# Reading a minibinder's interface with Rcp1

A phenylalanine on one helix of Rcp1, a bacterial response regulator, offers a broad aromatic face to the binder. What should sit against it, and against the surface beside it? We explore this by mutating a helical minibinder of 65 residues. Every structure and outcome here is a computer prediction, and none has been tested by experiment.

Target sequence: MKAIHILLVEDNEGDILLTTEALEEGKIINKVSVVKDGKQAIDFLNKKEPFENADLPNLILLDINLPKKNGHEVLQYIKDSKHLRYIPIIMLTTSSSENDIIKAYNHYANCFITKPVDVNEFMLAVAKIENFWINIVQLP

Starting binder: DKQLEEPREILKELVQRARENGLSEELRKEIIANAIIYIVLAVYNGEFEEAEKLIDEAKEVLRSN

Predicted starting complex, target first:
Amino acid sequence: MKAIHILLVEDNEGDILLTTEALEEGKIINKVSVVKDGKQAIDFLNKKEPFENADLPNLILLDINLPKKNGHEVLQYIKDSKHLRYIPIIMLTTSSSENDIIKAYNHYANCFITKPVDVNEFMLAVAKIENFWINIVQLP
Amino acid sequence: DKQLEEPREILKELVQRARENGLSEELRKEIIANAIIYIVLAVYNGEFEEAEKLIDEAKEVLRSN
């Protein structure tokens, strides 16, 4: 069975716990990888040590406020990359007013979820993604 | 809502491109990625039923290959 693989890029341990518990509480089998700064995110996506055996994610949840390389830098790196630009990215923010500020500074930032992530809505979204995915890989 | 307008228009354009020009591997990846974005946003905004037609159109073009 193909599981959706989600990469969570987040440095706040409380937010990591809330988000990962929400994803694990769902009835859908998924894989969650967590990295805690922008450099780790880029190294993960390029399979650099220690991530040599990592698979690319199907979805990235990206906190804009990261140490080392901030979320804007990570977003731009991914969207400028031929082999990574197709991975969907959802920005995690603290408010709708933060969304507007981020959008003003980064035209690639066009998809936002306000933290904390709602378990029920996120799990429903994952279910719809799986339904979509199954329908495009099971064609006669 | 306003958060859905841009993802919806992007996906519409990609689906139309597939209908007019056929499906390359790059275009397939773009359609899948943008469909996933649109699904997430539509669910979060309580508007998935309104989004469903375009998602079905995306499935159709992805299936025709």
């Amino acid at each position: 069975m193909k599981a959706i693989h989600i990469l969570l890029v987040e440095d706040n341990e409380g937010d990591i716990l809330l988000t990962t518990e929400a994803l694990e509480e769902g009835k859908i089998i998924n894989k969650v990888s967590v990295v805690k700064d922008g450099k780790q995110a880029i190294d993960f996506l390029n399979k650099k040590e220690p991530f040599e055996n990592a698979d690319l994610p199907n979805l990235i949840l990206l906190d804009i406020n990261l140490p080392k390389k901030n979320g804007h830098e990570v977003l731009q790196y991914i969207k400028d990359s031929k082999h990574l630009r197709y991975i969907p990215i959802i920005m995690l923010t603290t408010s709708s007013s933060e969304n507007d500020i981020i959008k003003a500074y980064n035209h690639y930032a066009n998809c936002f979820i306000t933290k904390p992530v709602d378990v029920n809505e996120f799990m429903l979204a994952v279910a719809k993604i799986e339904n979509f995915w199954i329908n495009i890989v099971q064609l006669p | 809502d306003k958060q859905l307008e841009e993802p919806r228009e992007i996906l519409k354009e990609l689906v139309q491109r597939a209908r007019e020009n056929g499906l390359s591997e790059e275009l397939r990846k773009e359609i899948i990625a943008n469909a996933i974005i649109y699904i997430v946003l539509a669910v979060y905004n309580g508007e998935f039923e309104e989004a469903e037609k375009l998602i079905d159109e995306a499935k159709e073009v992805l299936r025709s290959n």

That phenylalanine is the target's F132. The binder's helix 2 runs from the target's Y86 loop, across strand residues I90, C111 and I113, to F122, while helix 3 lies over F132. All mutations are in the binder. Each mutant is made from the reference, the best design so far, and compared with it.

## Helix 1 and the Y86 loop

Suppose we claim that Q16E/R19K impairs recognition of the target. True? Not true; predicted recognition stays steady. Both positions lie on helix 1, and neither holds a lasting contact before or after. The added negative charge probably just faces solvent.

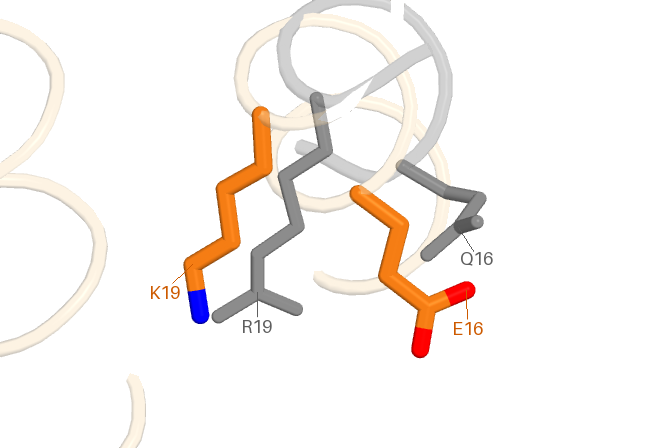
Q16E/R19K, with no target residue near enough to draw; close-ups show old side chains in gray, new ones in orange and target residues in blue. Each close-up shows one of several predicted models, with close polar atoms joined by dashes; a bond that most other predictions lack is treated as absent in the text.

What happens to binding in the K29E mutant? It is predicted to fall sharply. K29, on helix 2, rests against the target's Y86, and with glutamate the binder cannot be placed reliably. Lysine's long chain and positive tip can suit an aromatic ring, whereas glutamate may crowd negative charge beside the binder's own E26 and E30.

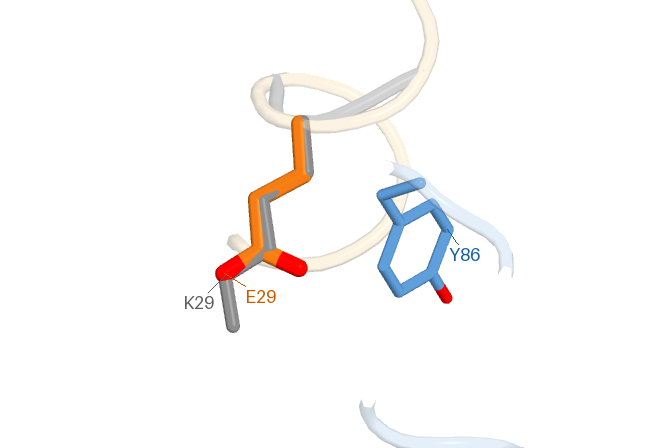
K29E laid onto the reference pose, beside target Y86.

Does Q3Y show enhanced affinity over the reference? No, predicted affinity is comparable. Q3, on helix 1, only grazes the target's F112. Tyrosine lies against N99, K103 and F112 and hydrogen-bonds to D100, yet this larger footprint at the edge earns it no place in the reference.

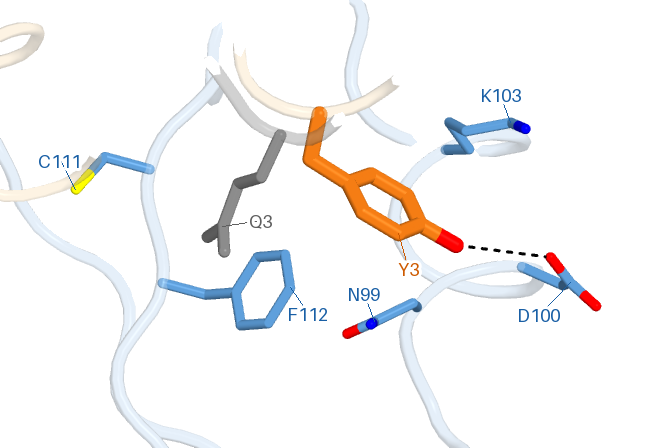
Q3Y with target N99, D100, K103 and F112.

## The rim, from I136 to Y86

Is the I32V mutant going to bind the target worse? No, about equally, by prediction. Valine keeps this helix 2 position against the target's I136 and also meets W133. Both side chains are branched and nonpolar, so losing one carbon seems affordable.

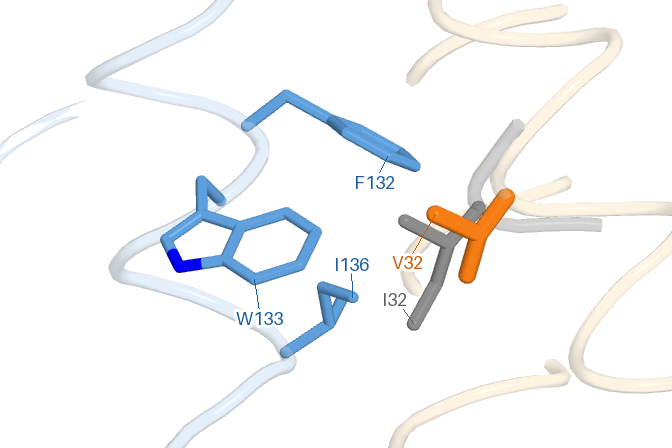
I32V with target F132, W133 and I136.

E26R/R63K impairs recognition: true? Not true; computed recognition holds level. On helix 2, E26 leans on the target's Y86; arginine hydrogen-bonds to it but comes near the like charge of the target's R85. On helix 3, lysine at 63 trades contact with L139 for N135. These effects may be small or may cancel.

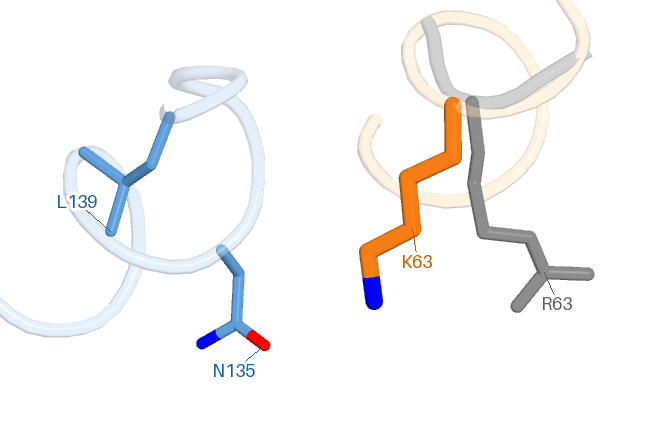
R63K with target N135 and L139.

What becomes of binding with E6K/A58Y? It is expected to go down. E6, on helix 1, brushes the target's K103 and N110, and A58, on helix 3, brushes F132. Neither replacement keeps a stable contact, and the binder's K59 loses F132 and N135. The bulky tyrosine may unsettle helix 3, though the lysine could also be responsible.

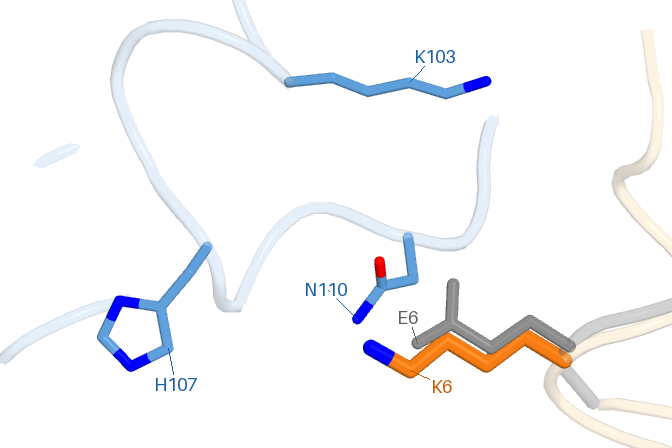
E6K with target K103, H107 and N110.

Does E30R improve affinity? No, the modelled affinity is similar. Glutamate and arginine at this helix 2 position both lie against the target's Y86, so the contact probably depends more on the chain than on its charge. The reference is still the starting design.

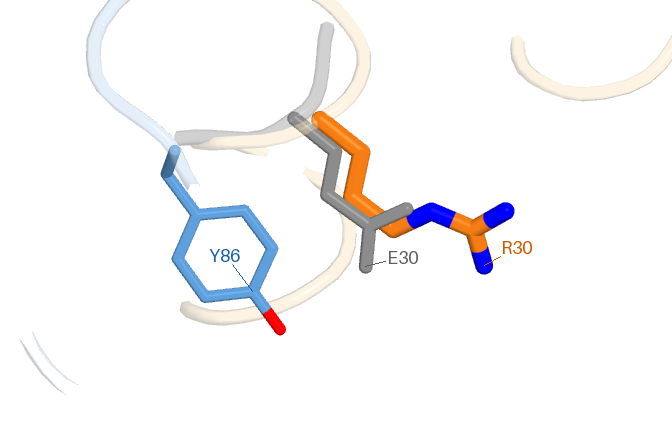
E30R beside target Y86.

## Helix 2 and the surface around F122

Will V43G/Y44L bind worse? Yes, the prediction is worse. V43, late in helix 2, covers the target's E121, L124 and A125, and glycine gives all of that up. Leucine keeps tyrosine's partners, I113, E121 and F122. A new salt bridge from binder E52 to target K128 does not make up the loss. Glycine, which also destabilizes helices, is the likelier cause, but neither mutation is tested alone.

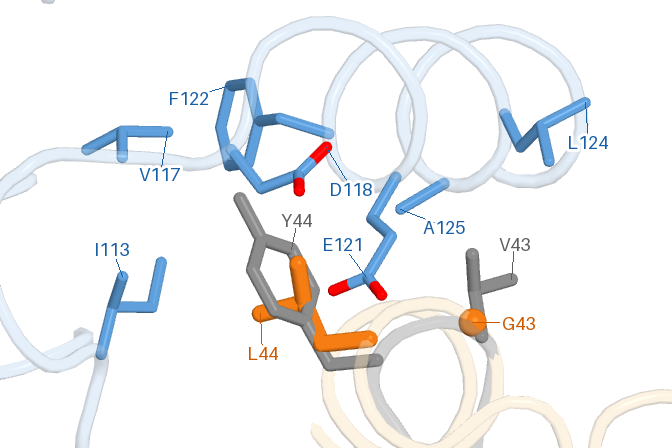
V43G/Y44L with target I113, E121, F122, L124 and A125.

Is it true that A33M/I39L impairs recognition? True; predicted recognition suffers badly. On helix 2, A33 sits against the target's P88, and I39 against K128, I129 and F132. The mutant has no dependable docking position. Methionine may be too long for alanine's space, or leucine's different branching may spoil the fit; we cannot separate the two.

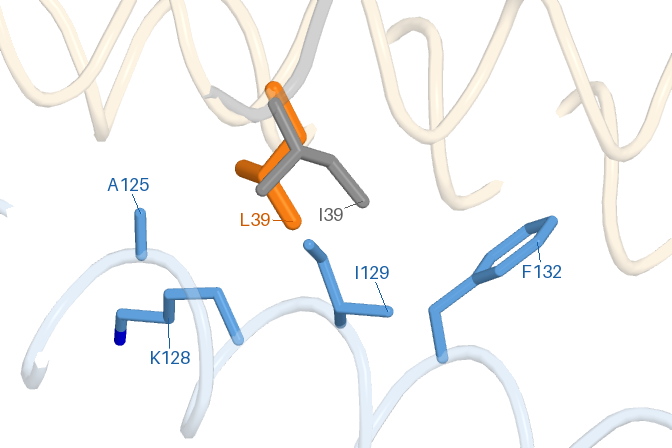
I39L laid onto the reference pose, with target K128, I129 and F132.

Where does binding go with E6M/Y44F? It is predicted to go up. Methionine gives up E6's glancing contacts and makes no firm ones in this model. Phenylalanine keeps the target's I113, E121 and F122 and adds V117, which suggests that a ring without a hydroxyl suits this largely nonpolar patch. Both mutations pass into the new reference.

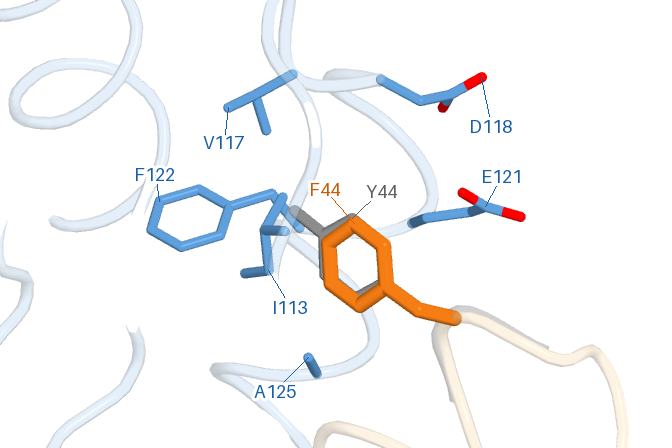
Y44F with target I113, V117, E121 and F122.

Does F44Y, with M6 retained, enhance affinity? No, computed affinity is diminished. Tyrosine hydrogen-bonds to the backbone of the target's F122 but loses V117. This mutant isolates position 44, so phenylalanine has a predicted advantage of its own. The hydrogen bond apparently cannot repay the poorer nonpolar fit and the cost of drawing a hydroxyl out of water. F44 stays.

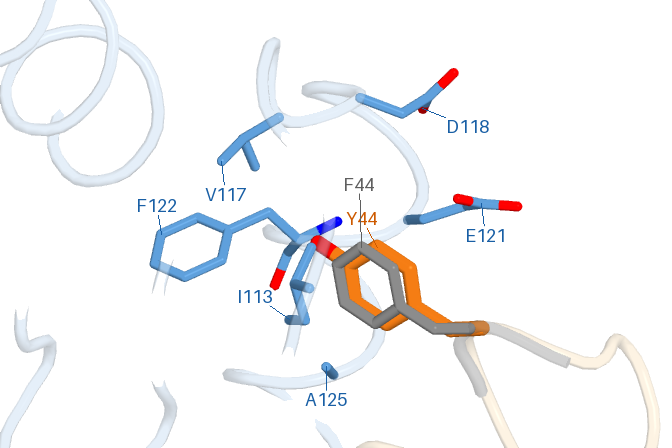
F44Y with target I113, V117, E121 and F122.

Is E30Y/V43M going to bind worse? Yes, far worse in the prediction. The pair enlarges the side chains facing the target's Y86 and its E121, L124 and A125, and no trustworthy complex emerges. Since position 30 accepts arginine, crowding at 43 is a reasonable suspicion, though tyrosine is not cleared.

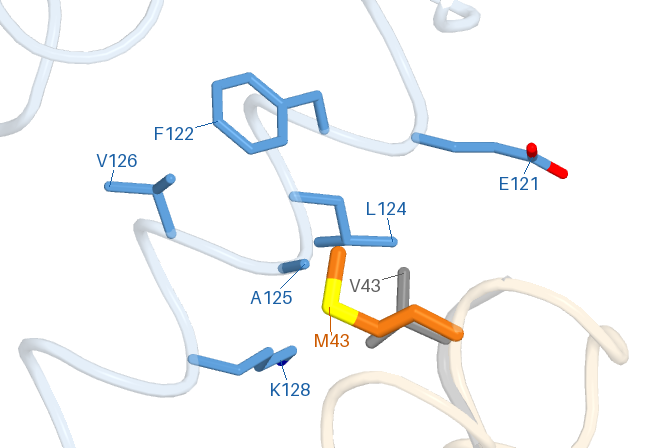
V43M laid onto the reference pose, with target E121, L124 and A125.

## The F132 helix and the strand beside it

Take the claim that K59I impairs recognition. True? Not true; recognition is predicted to improve. On helix 3, lysine and isoleucine both touch the target's F132, N135 and I136. With the same partners, the gain plausibly comes from putting a nonpolar side chain, in place of a charged one, against F132 and I136. It comes despite the loss of a hydrogen bond from binder R63 to N135, and I59 joins the reference.

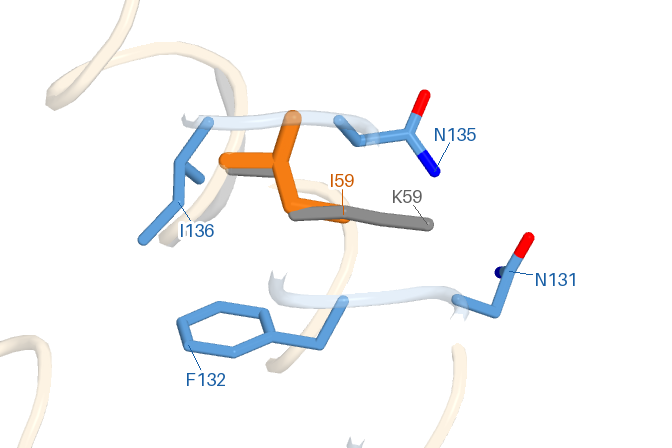
K59I with target F132, N135 and I136.

What does I32V/L41R do to binding? It likely stays put, the model says. Valine again keeps the target's I136, and arginine keeps L41's contact with C111. Position 41, on helix 2, may be open enough for arginine's chain to touch the target while its charge stays in water. Neither mutation is kept.

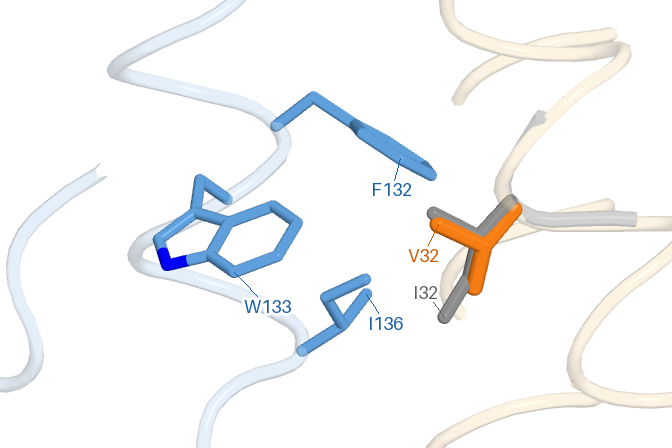
I32V with target F132, W133 and I136.

Does R63M raise affinity above the reference? No, predicted affinity drops. R63, near the end of helix 3, lies against the target's N135 and hydrogen-bonds to its backbone. Methionine cannot donate that bond and hardly reaches N135, while binder I37 also loses A109 and N110. A polar tip seems useful here.

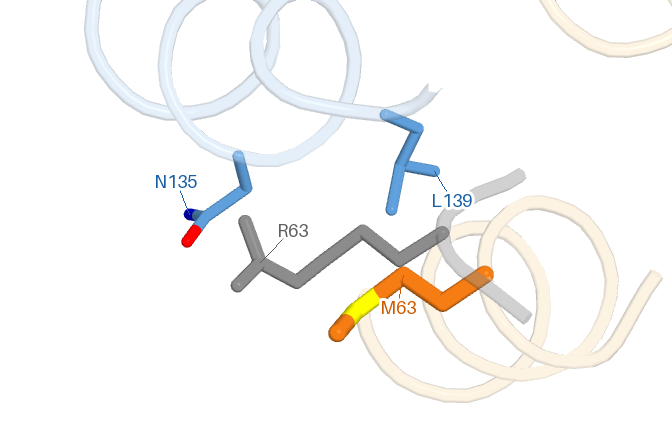
R63M with target N135 and L139.

Will I37Y bind worse? No, it is expected to bind about equally. I37, midway along helix 2, touches the target's P88, A109, N110 and C111. Tyrosine keeps P88 and C111 but exchanges the others for I89, hydrogen-bonding to its backbone. There appears to be room for a ring, and the exchange comes out even.

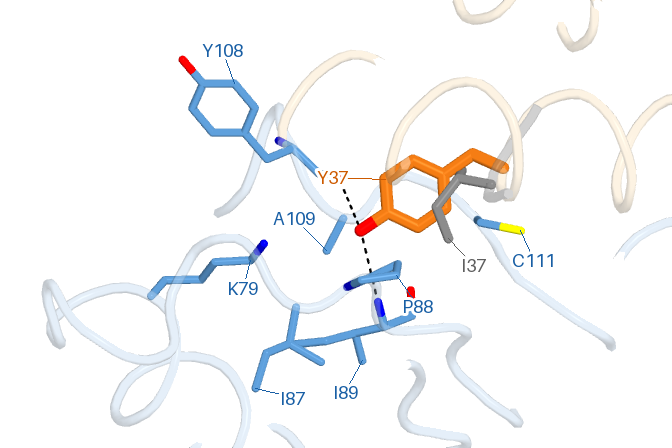
I37Y with target P88, I89, A109 and C111.

R63K on its own impairs recognition: true? Not true; modelled recognition is about unchanged. Lysine loses arginine's backbone hydrogen bond but stays against the target's N135. Set beside methionine, this suggests that a long, positively charged side chain matters more than that particular bond. R63 remains.

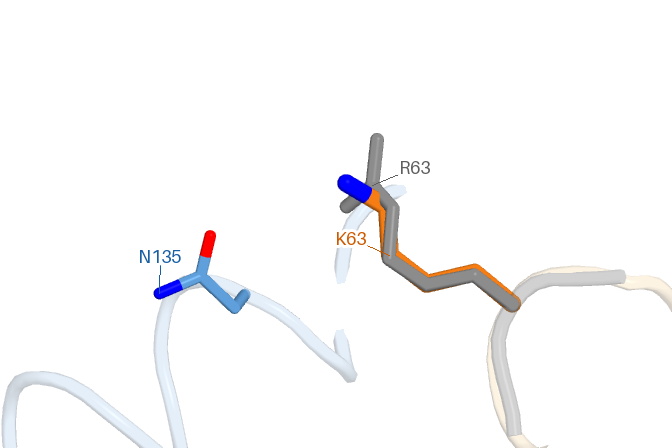
R63K beside target N135.

What happens to binding with A35W? It is predicted to drop steeply. A35, on helix 2, sits against the target's F132. Tryptophan reaches I129 and I136 as well, but binder I36 loses F132, and I37 loses A109 and N110. The large ring probably wedges the helix away from its close fit.

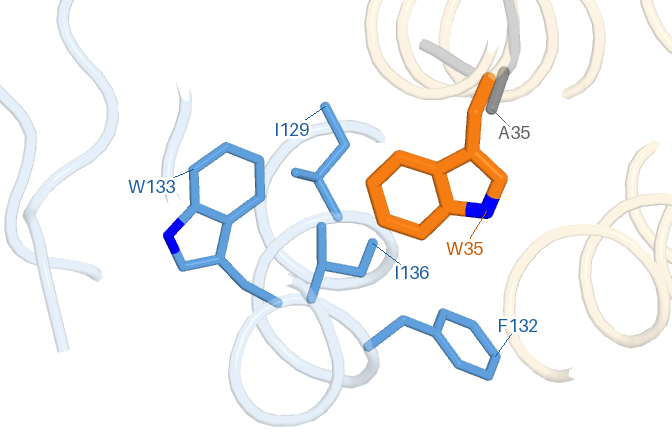
A35W with target I129, F132, W133 and I136.

Does A35Q/V40E show enhanced affinity? No, predicted affinity is greatly diminished. A35 faces the target's F132, and V40 nestles among I90, I113 and I129. With both replaced, the binder's placement becomes uncertain. Burying a charge among isoleucines should be costly, and glutamine may crowd position 35, so either or both could be responsible.

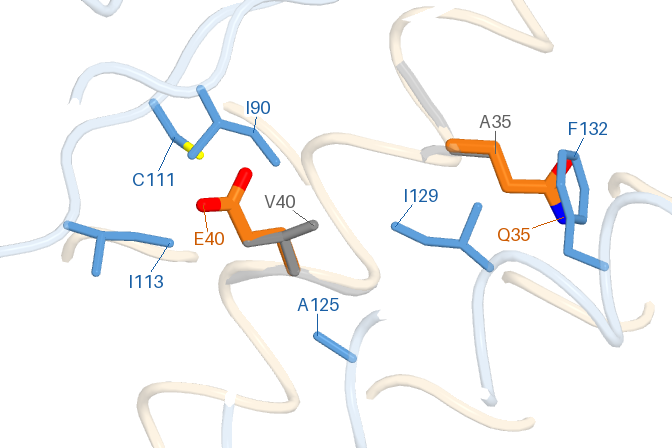
A35Q/V40E laid onto the reference pose, with target I90, I113, I129 and F132.

## What the target asks of a binder

The best design overall carries E6M/Y44F/K59I. It is predicted to bind far better than the start, with a confidently modelled interface. M6 touches the target's Y105 in this final model, but its own contribution is never isolated.

Final binder: DKQLEMPREILKELVQRARENGLSEELRKEIIANAIIYIVLAVFNGEFEEAEKLIDEAIEVLRSN

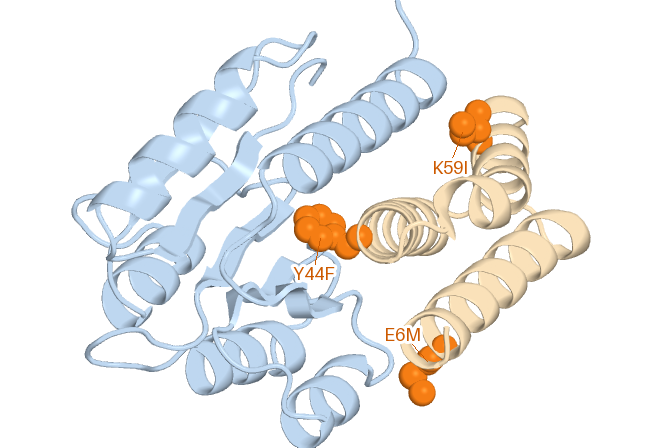
The final complex, with the target pale blue, the binder pale orange and the side chains that differ from the start as orange spheres.

The predictions favor a close-fitting nonpolar face on helix 2. Binder I36, I39, V40 and V43 cover the target's surface from P88 and I90 to A125, I129 and F132, with small alanines at 33 and 35. Most of these are tested only in pairs, and I36 not at all. The clearest preferences are phenylalanine over tyrosine at 44, by the target's V117 and F122, and isoleucine over lysine at 59, by F132 and I136.

At the rim, the models favor lysine over glutamate at 29, facing Y86, and arginine or lysine at 63, facing N135. Binder positions 3, 26, 30, 32, 37 and 41 each tolerate a substitution. The predictions argue against bulk at 35 and, less directly, against charge at 40, a larger residue at 33, or a very different size at 43. On this target they reward a snug nonpolar fit more than extra contacts or hydrogen bonds.